Scientist: The surface this antibody Fv covers, on a serine protease from Rhodobacterales, is mostly one helix, acidic at one end and hydrophobic in the middle, with an arginine toward the far end and loops alongside.

The target is: MLNGFRAEQGLGTVAPSEKLEEAAMAHALDMMRGGFFDHRGSDGSDVMARVRRAGYGACAVAENIARGQGGLAEVMGDWVASPGHRANLSMPQVTGYGLVRAQGNIWVLVLGRDGC

The starting design is: VH: DVQLQESGPSLVKPSQTLSLTCSVTGDSITRSSWSWIRKFPGNRLEYMGYVRPNGQASYNPSLKSRISITRDTSKNQYYLDLNSVTTEDTATYYCANLLYDYWGQGTLVTVSA VL: DIVLTQSPATLSVTPGNSVSLSCRASQSVGRTLHWYQQKSHESPRLLIKYARFRHSGIPSRFRGRGRGTRFRLSINSVETEDFGMYFCQQLGLNFDTFGGGTKLEIK

Computed backbone of the complex, before any changes:
Amino acid sequence: MLNGFRAEQGLGTVAPSEKLEEAAMAHALDMMRGGFFDHRGSDGSDVMARVRRAGYGACAVAENIARGQGGLAEVMGDWVASPGHRANLSMPQVTGYGLVRAQGNIWVLVLGRDGC
Amino acid sequence: DVQLQESGPSLVKPSQTLSLTCSVTGDSITRSSWSWIRKFPGNRLEYMGYVRPNGQASYNPSLKSRISITRDTSKNQYYLDLNSVTTEDTATYYCANLLYDYWGQGTLVTVSA
Amino acid sequence: DIVLTQSPATLSVTPGNSVSLSCRASQSVGRTLHWYQQKSHESPRLLIKYARFRHSGIPSRFRGRGRGTRFRLSINSVETEDFGMYFCQQLGLNFDTFGGGTKLEIK
Repeated sequence: MLNGFRAEQGLGTVAPSEKLEEAAMAHALDMMRGGFFDHRGSDGSDVMARVRRAGYGACAVAENIARGQGGLAEVMGDWVASPGHRANLSMPQVTGYGLVRAQGNIWVLVLGRDGC
Repeated sequence: DVQLQESGPSLVKPSQTLSLTCSVTGDSITRSSWSWIRKFPGNRLEYMGYVRPNGQASYNPSLKSRISITRDTSKNQYYLDLNSVTTEDTATYYCANLLYDYWGQGTLVTVSA
Repeated sequence: DIVLTQSPATLSVTPGNSVSLSCRASQSVGRTLHWYQQKSHESPRLLIKYARFRHSGIPSRFRGRGRGTRFRLSINSVETEDFGMYFCQQLGLNFDTFGGGTKLEIK
């Protein structure tokens, strides 16, 4: 689904990354338990700080968040239809991703590139 | 590095209020959620509650009528008050952060006449 | 309320052997399940986050698996430092619960 969208844009594929998934899971849990919805974590962290805590040597990173969608097709469709979220999905330099859903239908997608 | 340390009395009489302090260093308490957990004799762990970055608390329903978790952001401390204690509240009390990767050393509180 | 049932209650093992500890949830918790080690007179030590991710500094002999209602913690080639209590914990929308624990002891 994500790589299908990227292929339509002439972009390279992204592969699952355990480190990006860990960062995404940490933020999803933070938002779930903290009762907030923001790219900024309850500890003041941004997505770059969170991926680096997970051991990802990021040179590029982007994050999409969503709340309420009941399935992957719905959340991806909403992100594609949103200009800011779509821009993140379309970043040419990213090579990896982590995508999670927490209780309360909180979705976090982290895209990144390491090894620069 | 984040460090947490519990402080307060080691002995509390039945019917009194158990009051504990968690002192946090290495991070601001306004930036995360902070929890209280207790361990009973016999190694049973019980989640008690936590306070969110906005200052609101969430409690274990079994304790809801007796528990209060508050904070003082100027001292970087958060607090546990447990009212109307009985001997069944004898436990080691821990403070911990949201993800439970930082814990205090624990403080044993005995409830005894 | 979500109940976590850990089994066995006690597990006796000779160092060098491998063990597997079970945690079962009364309803699905997805992957928001953590594992802790606690030795006598110490605070709990986070081992595994989100069912499968080792916390920083945790040896690779510790591995977590599972999702939904059934979870396992494996310890390959148990070392003498591994003896103690092991707890699973779910982090929920409303509140957290802990399992009753498994005591890992020397045979």

How do they meet?

Colleague: Numbering sequentially along each chain, light-chain CDR-L2 covers target Glu18, Glu21, Met25 and Leu29. Both antibody chains surround target Arg33, and heavy-chain CDR-H1 reaches target Ser42 and Asp43. All structures and binding effects here come from computation, not measurement.

Scientist: What does heavy-chain R31I/S32H/Y100L with light-chain G92N do?

Colleague: Predicted affinity decreases sharply. Heavy-chain Arg31 starts with backbone hydrogen bonds to target Ser42 and Asp43, while the other three residues only graze the target. The candidate has no reliable pose, so no single edit can be blamed.

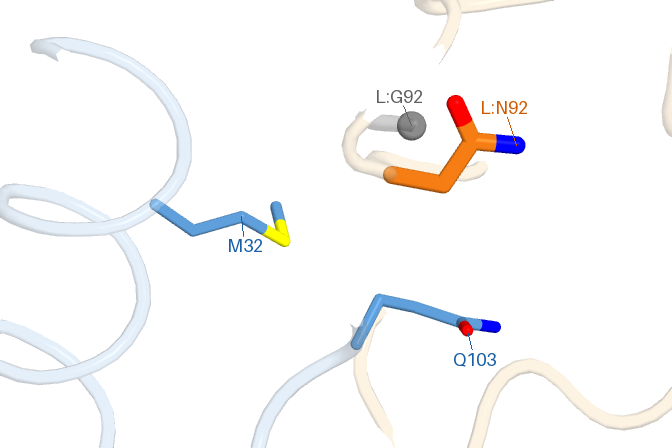
Light-chain G92N near target Met32 and Gln103, with the old side chain gray, the new one orange and target residues blue. In every panel, a dashed line is a polar contact in that particular model; only those that persist from model to model count as bonds in the text.

Scientist: And heavy-chain L99V?

Colleague: Predicted affinity is about the same, so the baseline stays. In CDR-H3, leucine rests against target Leu29, whereas the shorter valine finds no lasting partner. Some packing on target Asp30 and Arg33 also goes, which suggests these particular contacts add little.

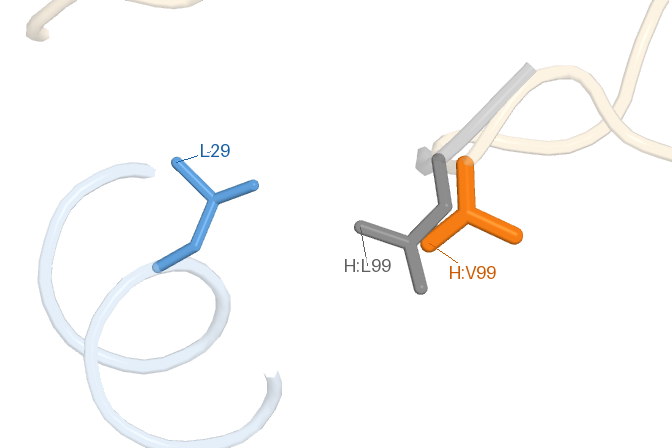
Heavy-chain L99V beside target Leu29.

Scientist: What about heavy-chain S35K/Y100N with light-chain K49N/G92S?

Colleague: The calculation strongly disfavors it. Light-chain Lys49, a framework residue, forms a salt bridge with target Glu22 that asparagine cannot keep. The other positions have little or no target contact, but without a trustworthy pose their effects cannot be separated.

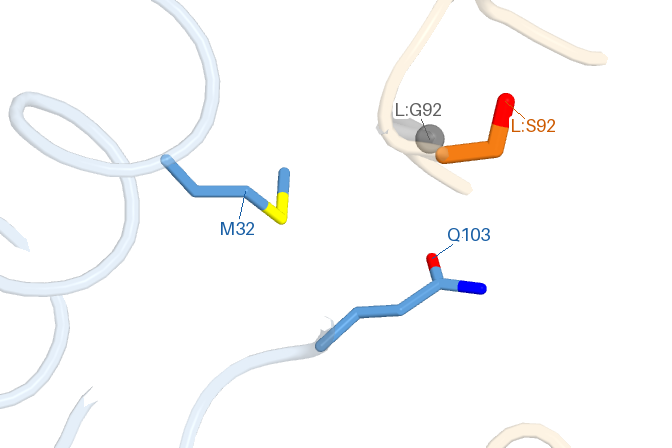
Light-chain G92S near target Met32 and Gln103.

Scientist: How does light-chain Y50W fare?

Colleague: It is predicted to bind far worse. This CDR-L2 tyrosine lies across target Met25, Ala26 and Leu29, the helix's hydrophobic middle. Tryptophan yields no dependable pose, perhaps because its larger ring does not fit.

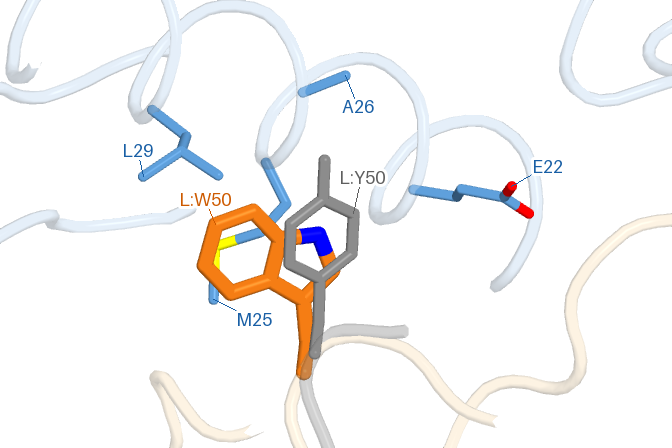
Light-chain Y50W laid onto the baseline pose, with target Glu22, Met25, Ala26 and Leu29.

Scientist: And light-chain F53R?

Colleague: Predicted affinity is much lower. The phenylalanine, also in CDR-L2, sits against target Glu18, Glu21 and Glu22. Arginine would complement their charge, yet the candidate cannot be placed with confidence. A flat ring against the glutamates' carbon atoms may matter more than another positive charge.

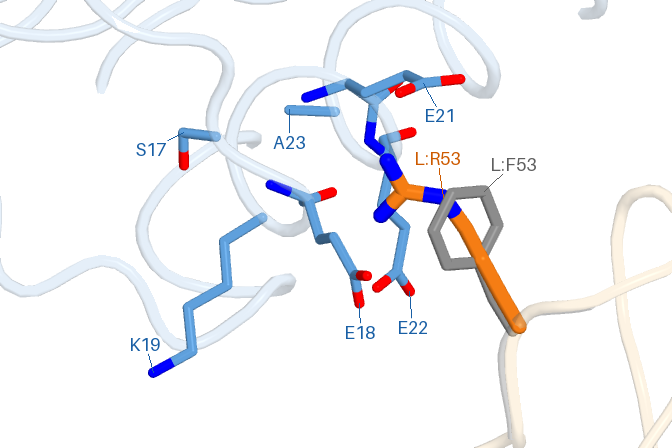
Light-chain F53R laid onto the baseline pose, with target residues including Glu18, Glu21 and Glu22.

Scientist: What happens with heavy-chain P53K?

Colleague: Predicted affinity hardly moves, and the edit is not kept. The CDR-H2 proline brushes target Ser42; lysine packs against it more fully, with no evident benefit.

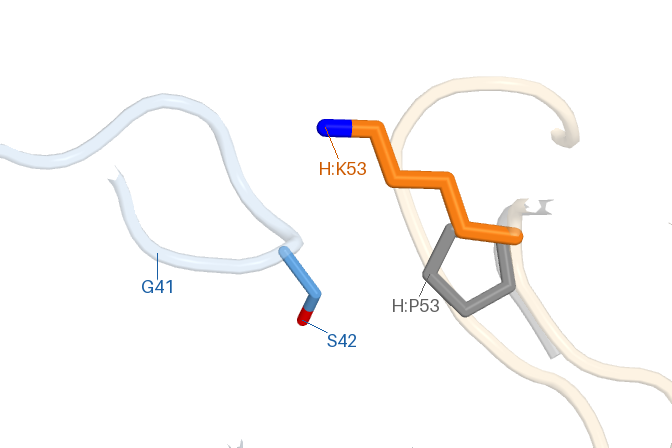
Heavy-chain P53K beside target Gly41 and Ser42.

Scientist: And light-chain G30E?

Colleague: Predicted affinity increases, making this the baseline. Glycine at this CDR-L1 position has no stable contact, while glutamate forms a salt bridge with target Arg101, the likely source of the gain. Meanwhile, light-chain Tyr50 gains packing on target Glu22, and light-chain Leu91 loses it on target Arg33.

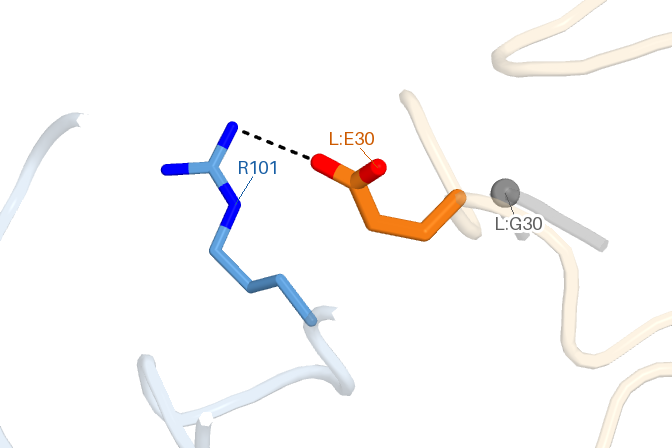
Light-chain G30E beside target Arg101.

Scientist: What about its neighbor, light-chain R31M?

Colleague: It is predicted to bind better and carries forward. Arginine forms a salt bridge with target Glu21, which methionine scarcely reaches, so the contacts do not explain the gain. Possibly the charge is redundant, since light-chain Arg52 also pairs with that glutamate.

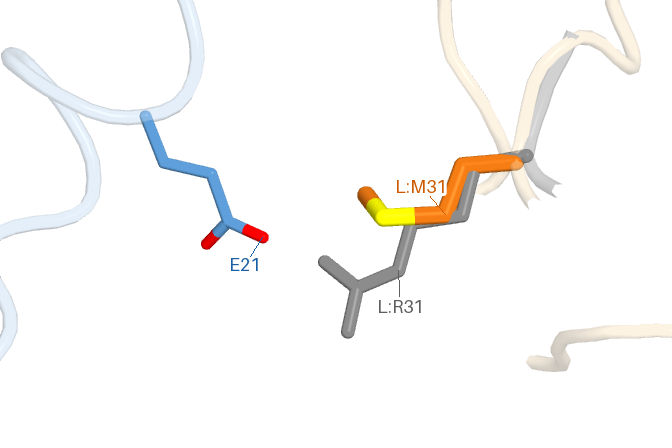
Light-chain R31M beside target Glu21.

Scientist: How does heavy-chain S33H with light-chain R52G/F53N/G92P fare?

Colleague: It is computed to be highly unfavorable, with no reliable pose. The edits remove light-chain Arg52, which pairs with target Glu18 and Glu21, and the neighboring phenylalanine ring. Stripping that acidic patch of partners is a plausible cause, though the other two edits, at lightly contacting positions, may contribute.

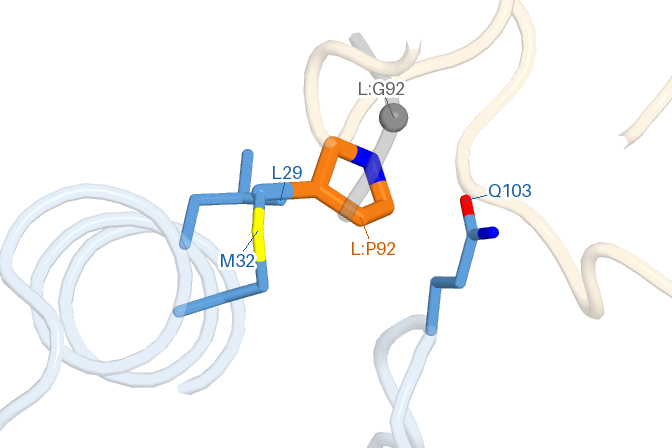
Light-chain G92P near target Leu29, Met32 and Gln103.

Scientist: And heavy-chain S33H/P53Y/L98G with light-chain R52K?

Colleague: Predicted affinity is higher, and all four join the baseline. Heavy-chain His33 hydrogen-bonds to target Asp30, and heavy-chain Tyr53 packs against target Phe36 and Ser42, where serine and proline made only glancing contacts. Heavy-chain Gly98 trades leucine's packing on target Asp30 and Arg33 for a backbone hydrogen bond to that arginine, which light-chain Leu91 again contacts.

Light-chain Lys52 keeps the salt bridge to target Glu21 but not Glu18, and heavy-chain Arg31 loses its backbone hydrogen bonds. The gains appear to outweigh the losses, but the credit belongs to the set.

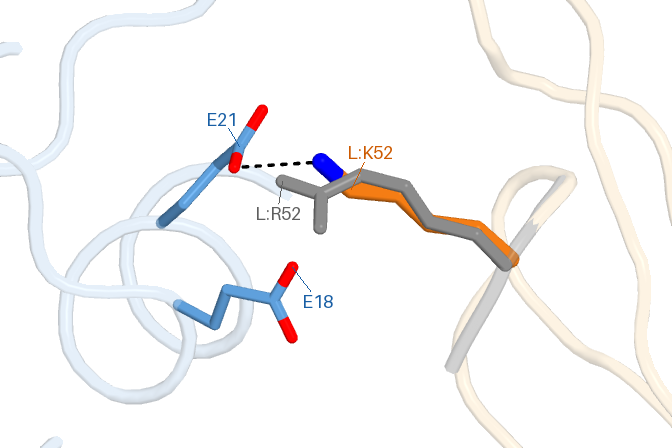
Light-chain R52K beside target Glu18 and Glu21.

Scientist: What does light-chain G92K do?

Colleague: Predicted affinity decreases steeply. The CDR-L3 glycine skims target Met32 and Gln103. Lysine packs against that glutamine, which loses its hydrogen bond to light-chain Thr32, and some packing on target Arg33 and Arg101 disappears. This loop may need glycine's small size or backbone freedom, consistent with the earlier candidates that replace it.

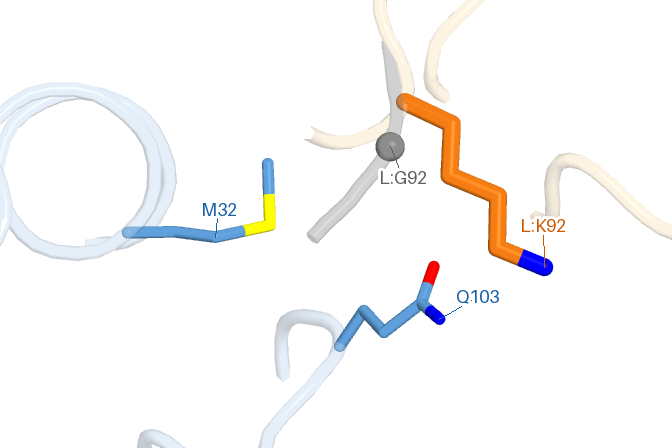
Light-chain G92K near target Met32 and Gln103.

Scientist: And light-chain T32G/L93M?

Colleague: The calculation favors the pair, which becomes the baseline. Light-chain Leu93 packs against target Gly104, whereas flexible methionine also reaches target Met32 and Gln103. Light-chain Gly32 gives up threonine's hydrogen bond to that glutamine and most of its contact with target Met25 and Leu29. Nearby, light-chain Glu30 and Met31 settle against target Ala102 and Met25, respectively. Broader packing may explain the gain, though neither edit is isolated.

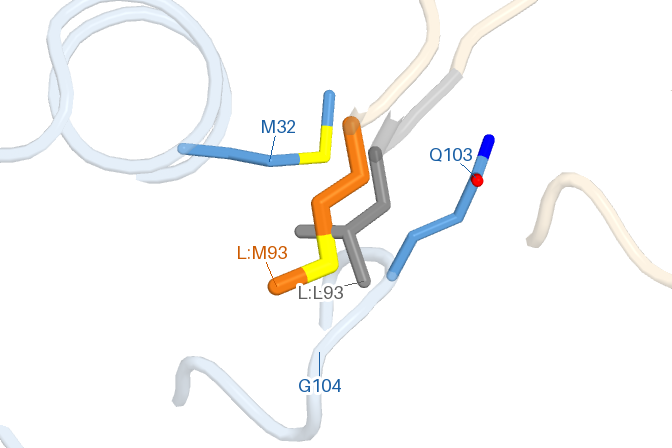
Light-chain L93M beside target Met32, Gln103 and Gly104.

Scientist: What about heavy-chain H33A with light-chain M93I?

Colleague: That candidate is predicted to bind much worse. Alanine touches target Ser42 but loses histidine's hydrogen bond to target Asp30, and branched isoleucine misses target Gly104. Heavy-chain Tyr53 also leaves target Phe36. Either edit, or both, could be responsible.

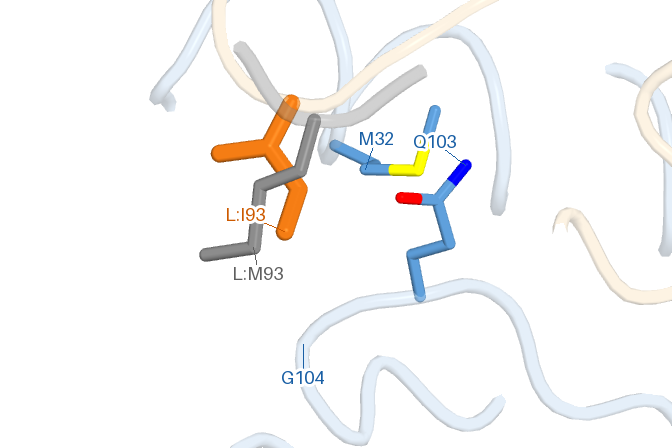
Light-chain M93I beside target Met32, Gln103 and Gly104.

Scientist: How does light-chain L91F fare?

Colleague: It is strongly disfavored by the calculation. Packing on target Arg33 gives way to a backbone hydrogen bond, and the pose shifts. Heavy-chain His33 and Tyr53 now touch target Asp43, and the bond to target Asp30 is lost. The bulkier ring in CDR-L3 probably pushes the antibody out of position.

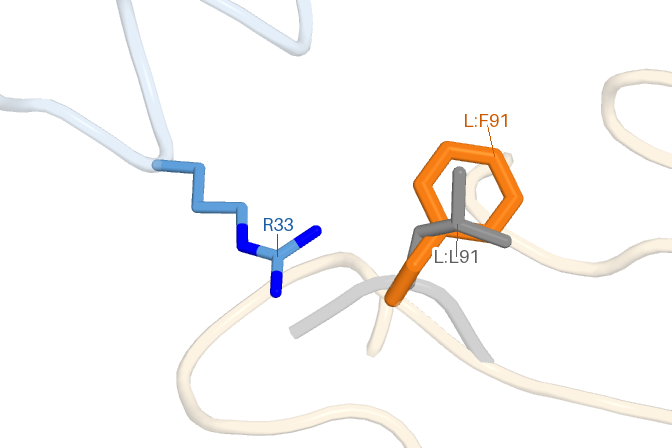
Light-chain L91F beside target Arg33, with the baseline binder laid onto the new pose.

Scientist: And heavy-chain Y100W with light-chain Y50D/F53Y/D96S?

Colleague: Predicted affinity is far lower, and no credible pose emerges. Light-chain Y50D replaces a ring with a negative charge near target Glu22 and the hydrophobic patch, while D96S removes a salt bridge to target Arg33. Both look costly, but their effects cannot be separated from the two aromatic swaps.

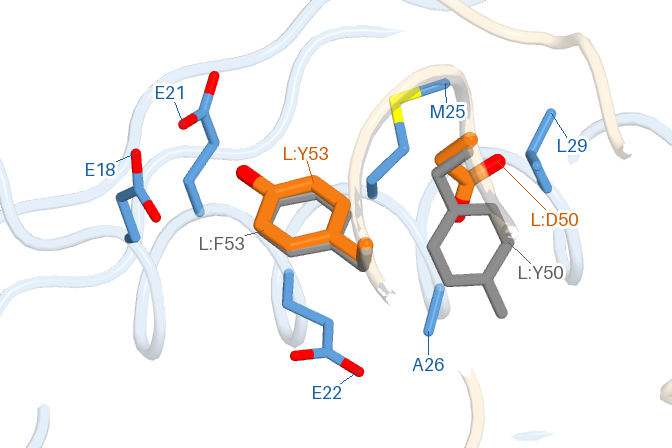
Light-chain Y50D/F53Y laid onto the baseline pose, with target Glu18, Glu21, Glu22, Met25, Ala26 and Leu29.

Scientist: Which design is best overall?

Colleague: The one carrying heavy-chain S33H/P53Y/L98G and light-chain G30E/R31M/T32G/R52K/L93M. Its predicted affinity is far higher than the starting design's, and its interface is confidently modelled.

Its sequence is: VH: DVQLQESGPSLVKPSQTLSLTCSVTGDSITRSHWSWIRKFPGNRLEYMGYVRYNGQASYNPSLKSRISITRDTSKNQYYLDLNSVTTEDTATYYCANGLYDYWGQGTLVTVSA VL: DIVLTQSPATLSVTPGNSVSLSCRASQSVEMGLHWYQQKSHESPRLLIKYAKFRHSGIPSRFRGRGRGTRFRLSINSVETEDFGMYFCQQLGMNFDTFGGGTKLEIK

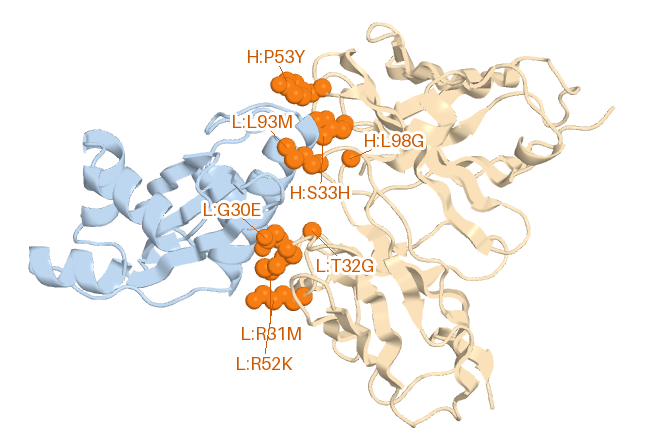
The final complex, with the target pale blue, the binder pale orange and side chains that differ from the start as orange spheres.

Scientist: So what does this target want from a binder?

Colleague: Along the helix, the predictions favor the rings of light-chain Tyr50 and Phe53, with light-chain Lys49 and Lys52 pairing with target Glu22 and Glu21. Around target Arg33, the favored design has aliphatic light-chain Leu91, acidic light-chain Asp96, and hydrogen bonds from heavy-chain Tyr50, Arg52 and the Gly98 backbone.

At the edges, the predictions favor light-chain Glu30 facing target Arg101, and methionine over arginine at light-chain position 31. Within combined edits, they also favor a hydrogen-bonding heavy-chain His33 at target Asp30, an aromatic heavy-chain Tyr53 at target Phe36, and a flexible light-chain Met93 across target Met32, Gln103 and Gly104.

They disfavor extra bulk at light-chain positions 50, 91 and 92, and trading the ring at light-chain position 53 for arginine, however acidic its surroundings look.